The target was a GRAM domain-containing protein from Secundilactobacillus, or possibly a single domain of it. Its site was a stretch of strands and adjoining loops, where aromatic and aliphatic side chains lay among positively charged ones.

Target sequence: MFNQINELSIKANYFPNQIKALHGNLVLGNIGLEFKPDWSMNGVQIPYDQIAKIQVQVIFKKWFRGFFVLTKNGQRIQFLTRDTKRVIHVLNRKMDHQLITVYRGSLSFKSMFRKPKGRAKK

Starting minibinder, 92 residues: MKSLDEIAKELAEKAPEGEAQVFDKGEEYFKQTGDDDYSLMMEKYKPLSEILKGFSDEEIEDLMDIAQDNLYFNLFDLIAMFLKKRLEERKQ

All structures and binding effects described here were computed, and none was measured.

At the start, binder helix 2 placed F23 and D24 against target R65. Helix 5 ran past target K62, W63 and R82, while helix 6 brought F73 onto target L80 and both F76 and D77 onto target R65. Each trial changed the parent sequence, meaning the best design up to then, and only an improvement replaced it. All changes were on the binder, and target residues are marked as such.

Trial 1 was D65V/Q68V/E88F. In helix 5, D65 hydrogen-bonded to target W63, and Q68 bonded to the target F64 backbone while resting on target R82. E88 in helix 6 had no lasting partner. Predicted binding went down against the parent sequence. The valines still touched target W63 and R82 in a shifted pose, but their side chains could not form hydrogen bonds, a plausible source of the loss.

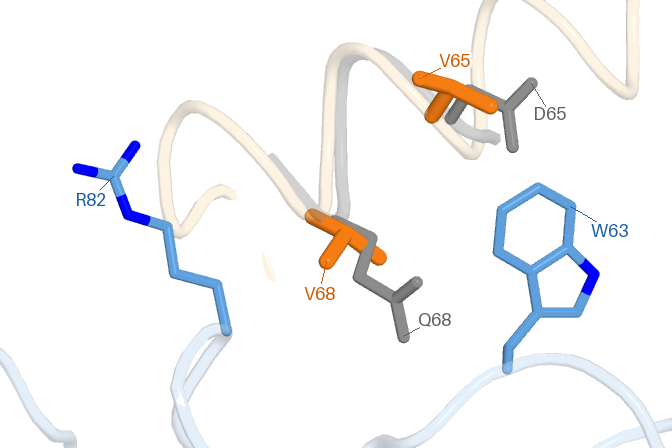
Q68V and D65V near target W63 and R82, with the old binder overlaid on the new pose, old side chains gray, new ones orange and target residues blue. Dashes in these pictures mark polar contacts in a single prediction; some don't hold up in repeat predictions, and the text doesn't count them.

Trial 2 was M41W/E61Q/M64N. M41 in helix 3 made no regular contact. In helix 5, E61 formed a salt bridge with target K62 and touched target W63, and M64 lay against target F60 and W63. The combination greatly weakened the modelled interaction, and no reliable pose emerged. Removing a charge and putting a polar amide beside aromatic rings could both have hurt.

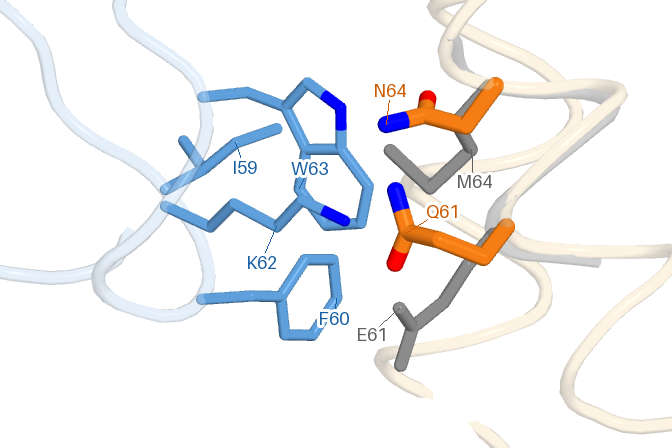
E61Q and M64N, overlaid on the earlier pose, near target I59, F60, K62 and W63.

Trial 3 was G26A, at a helix 2 position with no stable target contact. By the calculations, it appeared to boost binding, and it entered the parent sequence. A26 had no stable contact either, but the pose shifted and neighbouring E27 gained packing and hydrogen bonds with target S106. Alanine favors a helix more than glycine does, so it may have steadied this segment.

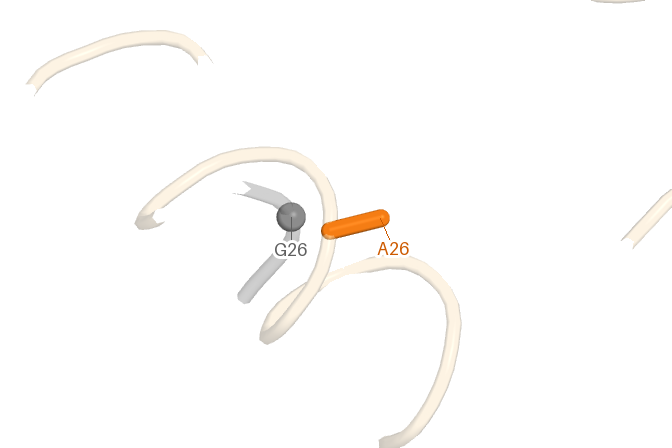
G26A, with the old binder overlaid on the new pose and no target residue close enough to draw.

Trial 4 was K25M/E58L/D77N. K25 in helix 2 had no steady partner by then, E58 in helix 5 grazed target R114 and K117, and D77 in helix 6 formed a salt bridge with target R65. The variant showed a large loss in predicted affinity and could not be placed with confidence. Neutralizing D77 was the most obvious suspect, although that change was never tested alone.

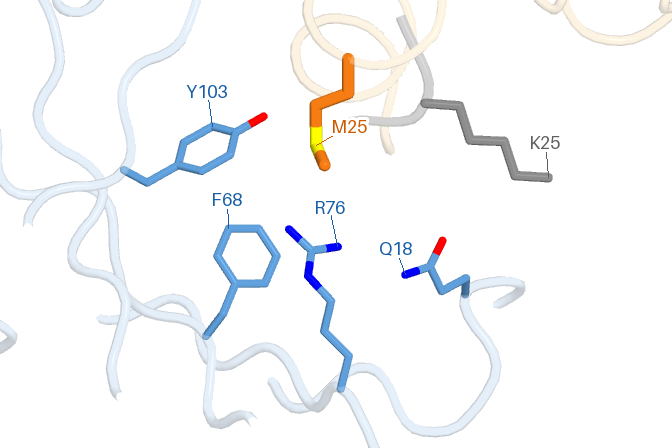
K25M, overlaid on the earlier pose, near target Q18, F68, R76 and Y103.

Trial 5, E61W, replaced the helix 5 glutamate that paired with target K62 and lay against target W63 and M112. The binder was predicted to bind worse. Tryptophan touched target K62, W63, R114, K115 and P116, but the salt bridge was gone. Among these basic residues, a negative charge was apparently worth more than a broad ring.

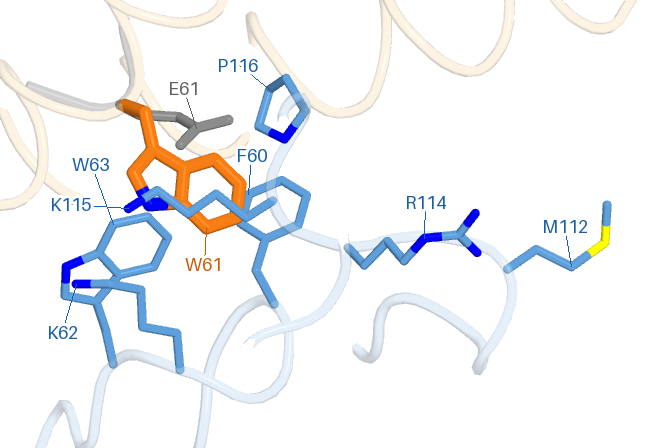
E61W among target K62, W63, M112, R114, K115 and P116.

Trial 6 was K14L/F30K/L71E. K14 in helix 1 had no regular partner, F30 in helix 2 covered target G105 and S106, and loop residue L71 leaned on target K11 and R82. With these changes, binding was expected to stay about the same, so they were not kept. K30 only brushed target S106, and E71 retained target K11. A favorable charge near that lysine may have offset the lost packing.

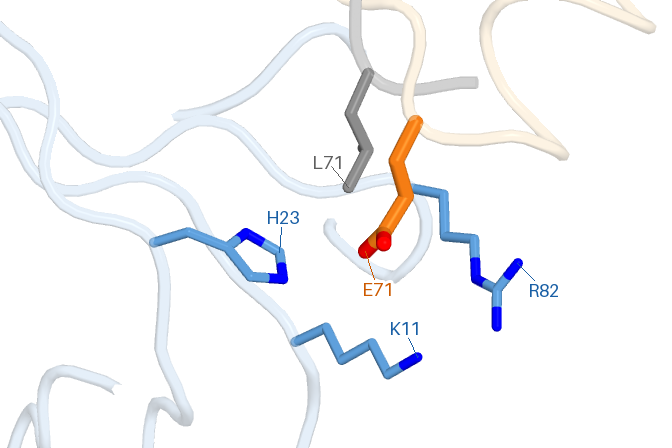
L71E near target K11, H23 and R82.

Trial 7, Q21N, shortened a loop residue that touched target F15 and I19 and bonded to the latter's backbone. Computed binding was roughly flat, and the parent sequence stood. In a shifted pose, N21 kept target F15 and hydrogen-bonded to target R65 and Q78, while D24 lost its links to those same residues. One polar arrangement seemed to have substituted for another.

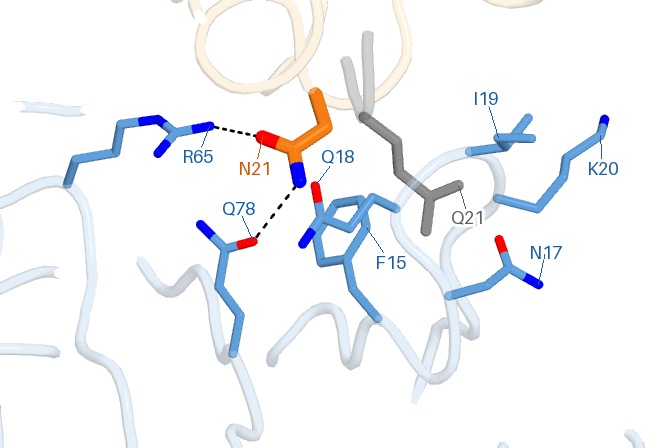
Q21N near target F15, I19, R65 and Q78.

Trial 8 was E27A/F30K/K84E. In helix 2, E27 hydrogen-bonded to target S106 and F30 covered target G105 and S106. K84 in helix 6 lay against target F60 and L107. Together the changes weakened the predicted interaction. The pose shifted, A27 and K30 largely let go of the target, and E84 touched target F60 and F109. Since F30K had been tolerated in other company, the loss of the E27 bonds or the charge reversal at 84 may have tipped the balance.

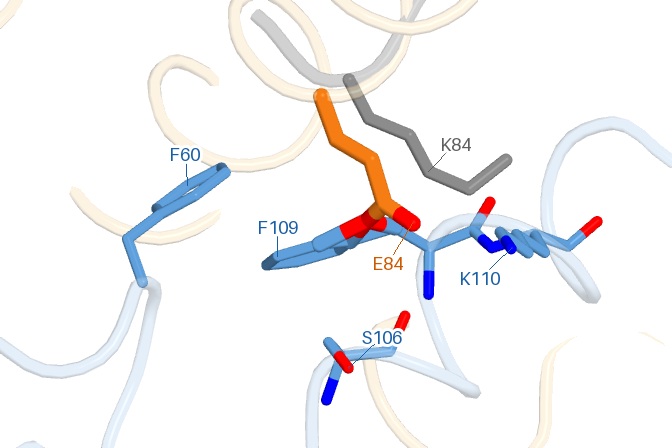
K84E near target F60, S106, F109 and K110, with the old binder overlaid on the new pose.

Trial 9 was Q21F/M64V/L71N. In the loops, Q21 met target F15 and I19, and L71 met target K11 and R82. M64 in helix 5 rested on target F60 and W63. In the modelling, this set appeared to compromise binding severely, leaving no trustworthy pose. As in trial 2, a shorter residue at 64 may have failed to reach the target's rings, but the loop changes could also have been responsible.

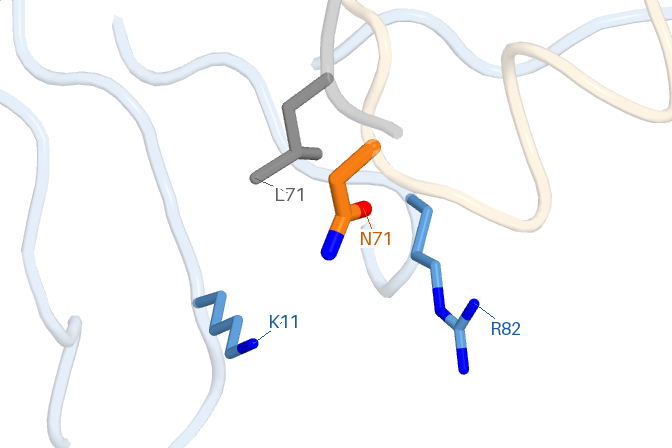
L71N near target K11 and R82.

Trial 10, D24N, neutralized the helix 2 aspartate that formed a salt bridge with target R65 and a hydrogen bond with target Q78. The variant showed essentially no change in predicted affinity and was set aside. N24 kept the bond to target Q78 without the salt bridge, suggesting that the charge here was dispensable.

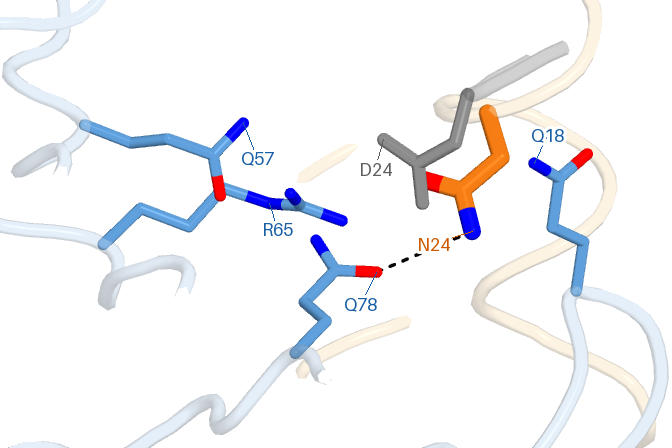
D24N near target Q18, Q57, R65 and Q78.

Trial 11 was D24S/E27K/F73M. In helix 2, D24 engaged target R65 and Q78, and E27 engaged target S106. F73 in helix 6 sat on target N13, L80 and T81. The binder was computed to bind far worse, and its position was too uncertain to read contacts from. Possible causes included serine's short reach, a new positive charge facing a basic site, and the loss of a flat ring against the strands.

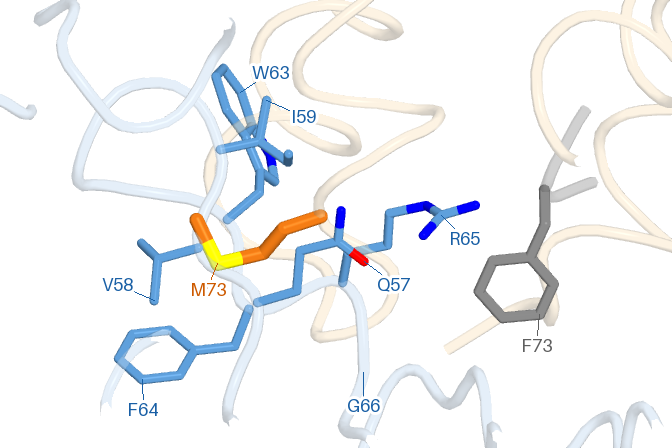
F73M, overlaid on the earlier pose, near target Q57, I59, W63, F64 and R65.

Trial 12 was F23Y/D69N/L83F. F23 in helix 2 touched target L107, D69 in helix 5 bonded through its backbone to target R82, and L83 in helix 6 touched target F60 and M112. With these applied, binding was expected to weaken sharply. The binder took a different pose, with Y23 on target F109, F83 on target F60, and the backbone bond at 69 intact. Extra bulk at 23 or 83 may have upset the fit, though the lost charge could also have mattered.

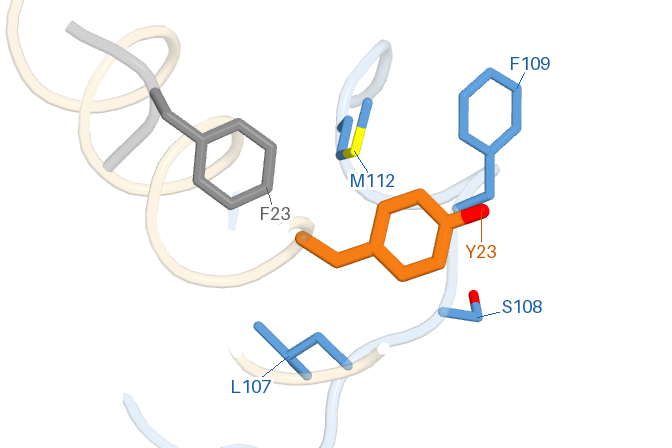
F23Y near target L107, S108, F109 and M112, with the old binder overlaid on the new pose.

Trial 13, F30G, removed the helix 2 ring that covered target G105 and S106. Predicted binding fell. G30 made no lasting contact, the pose shifted, and both E27 and Y38 lost hydrogen bonding to target S106. Lysine here had been tolerated in trial 6 with little contact, so glycine's tendency to loosen a helix may have counted alongside the missing ring.

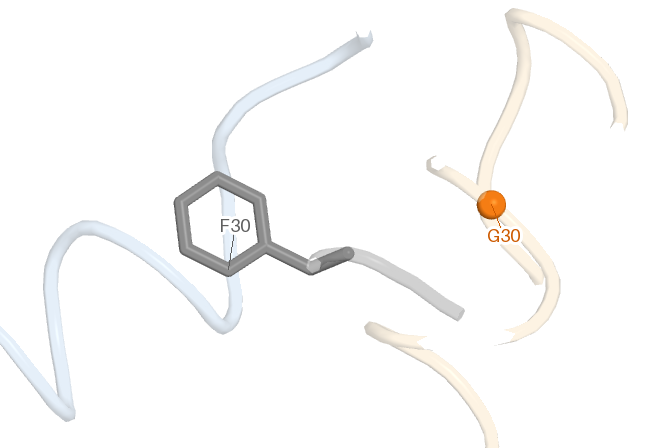
F30G, with the old binder overlaid on the new pose and no target residue close enough to draw.

Trial 14 was F23L/Q68R/L71M. F23 in helix 2 touched target L107, Q68 in helix 5 met target R82 and the target F64 backbone, and loop residue L71 leaned on target K11 and R82. The set strengthened the modelled interaction and became part of the parent sequence. L23 reached target I59 and R65 as well as L107, M71 added target A12, and R68 stayed on target R82 without the backbone bond. Elsewhere, D62 gained a salt bridge with target R114. Better-fitting nonpolar side chains were a plausible explanation, though no single change could take the credit.

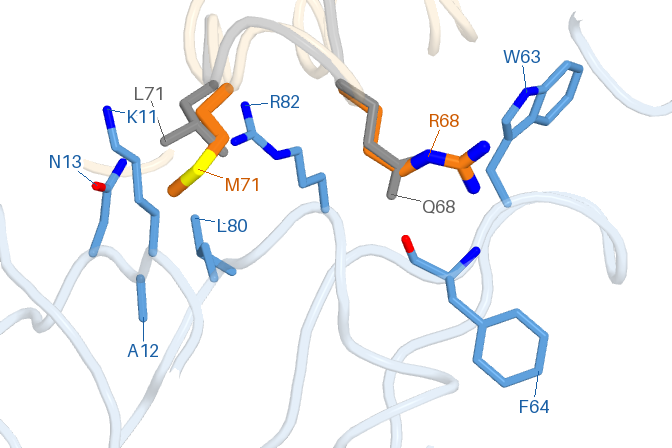
L71M and Q68R near target K11, A12, F64 and R82.

Trial 15 was D35E/L40N/R68Q. Neither D35 in a loop nor L40 in helix 3 had a steady partner, while R68 in helix 5 rested on target R82. In the calculations the set appeared neutral, and it was not adopted. Q68 recovered its bond to the target F64 backbone and touched target W63. This hinted that the gain in trial 14 had owed little to the arginine.

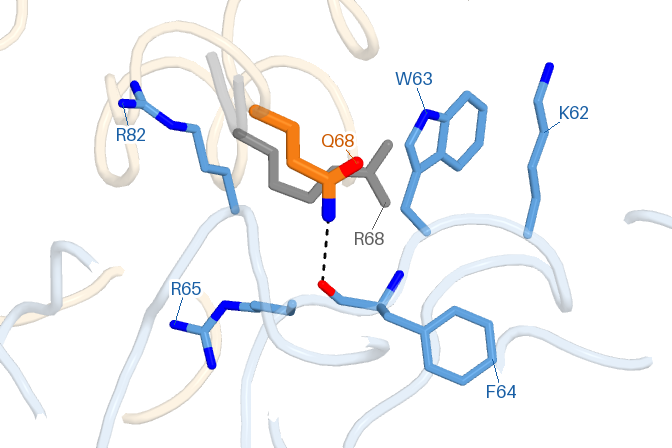
R68Q near target W63, F64 and R82.

Trial 16 was D24N/D37P/K91E. D24 in helix 2 paired with target R65 and hydrogen-bonded to target Q57 and Q78. D37 in helix 3 and K91 in helix 6 had no regular contacts. The variant gained predicted affinity and became the parent sequence. In a shifted pose, N24 bonded to target R65 and Q78, P37 settled against target L107, and E91 stayed free. D24N alone had been neutral in an earlier parent sequence, which made the proline's packing an attractive but unproven explanation.

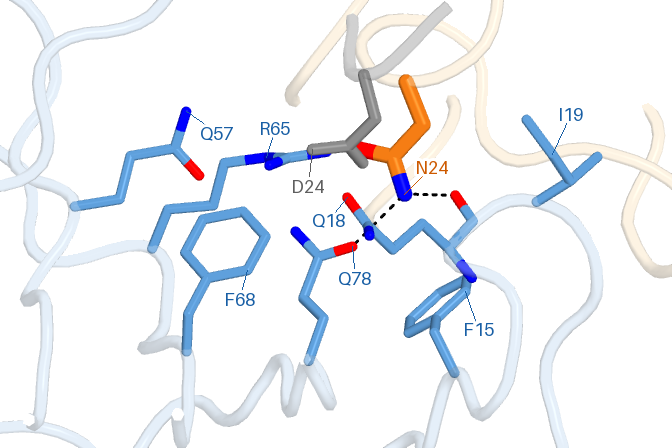
D24N near target F15, Q57, R65 and Q78.

Trial 17, M81Q, changed a helix 6 methionine that only grazed target F109. The binder was predicted to bind far worse. Q81 lay against target L107, and the contacts did not explain so large a drop. Methionine may have supported the binder's own hydrophobic packing in a way that glutamine could not.

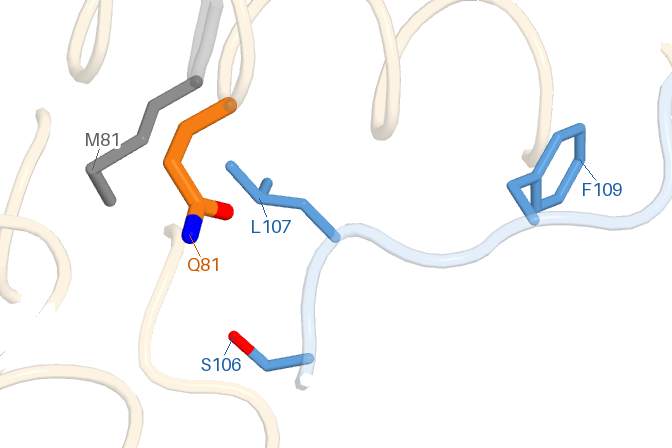
M81Q near target S106, L107 and F109.

Trial 18 was R68Y/M71Q/F73Y. R68 in helix 5 touched target R82, loop residue M71 touched target K11, A12 and R82, and F73 in helix 6 sat on target R65, L80 and T81. With these changes, binding was expected to weaken. Y68 gained packing and hydrogen bonds around target W63, F64 and R82, but Q71 kept only target R82, and Y73 traded target R65 and L80 for target N13. Added polarity at 71 and 73 probably cost more than Y68 supplied.

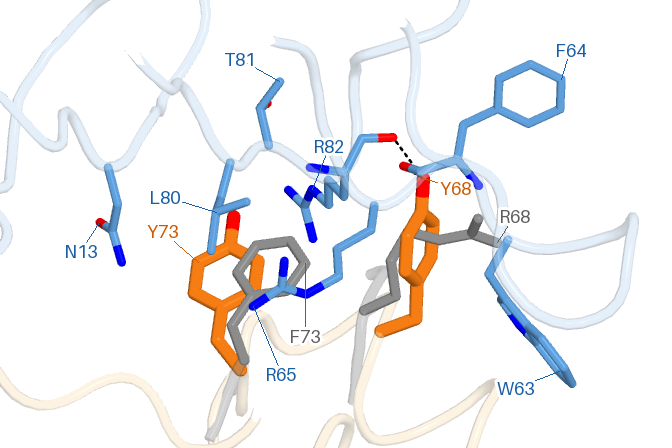
R68Y and F73Y near target N13, W63, F64, R65, L80, T81 and R82.

The best design was that of trial 16, which carried F23L/D24N/G26A/D37P/Q68R/L71M/K91E. It was predicted to bind far better than the start, with a confidently modelled interface.

Final sequence: MKSLDEIAKELAEKAPEGEAQVLNKAEEYFKQTGDDPYSLMMEKYKPLSEILKGFSDEEIEDLMDIARDNMYFNLFDLIAMFLKKRLEEREQ

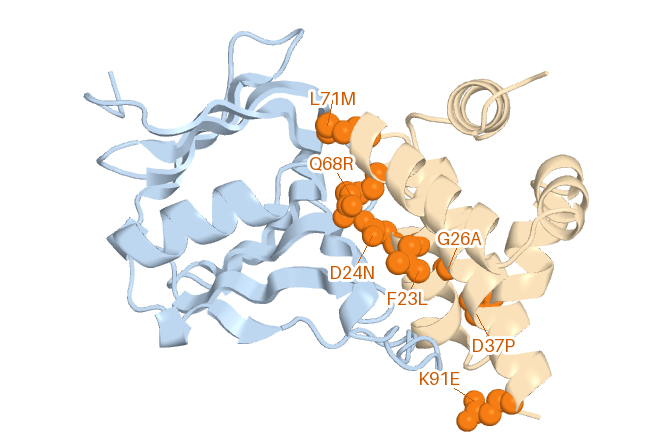
The whole final complex, with the target pale blue, the binder pale orange and side chains that differ from the start as orange spheres.

Overall, the predictions favored nonpolar side chains over the target's strands and nearby loops: binder M64, L83 and L87 around target F60, F76 on target I59 and W63, F73 on target L80, and M71 by target K11 and A12. Binder L23, F30 and P37 covered the target loop from S106 to F109, with a helix-favoring alanine at 26. Around this packing, the favored design set acids against the target's basic residues, notably E61 against target K62 and R114 and D77 against target R65. Hydrogen-bonding side chains suited binder positions 21, 24 and 27, with no charge needed at 24, and position 68 accepted glutamine or arginine.

The clearest things to avoid, each shown by a single change, were tryptophan in place of the acid at 61, glycine at 30, and glutamine in place of the methionine at 81. Less firmly, because the changes came in groups, the predictions also disfavored shortening M64, replacing F73, neutralizing D77, and putting valines at 65 and 68.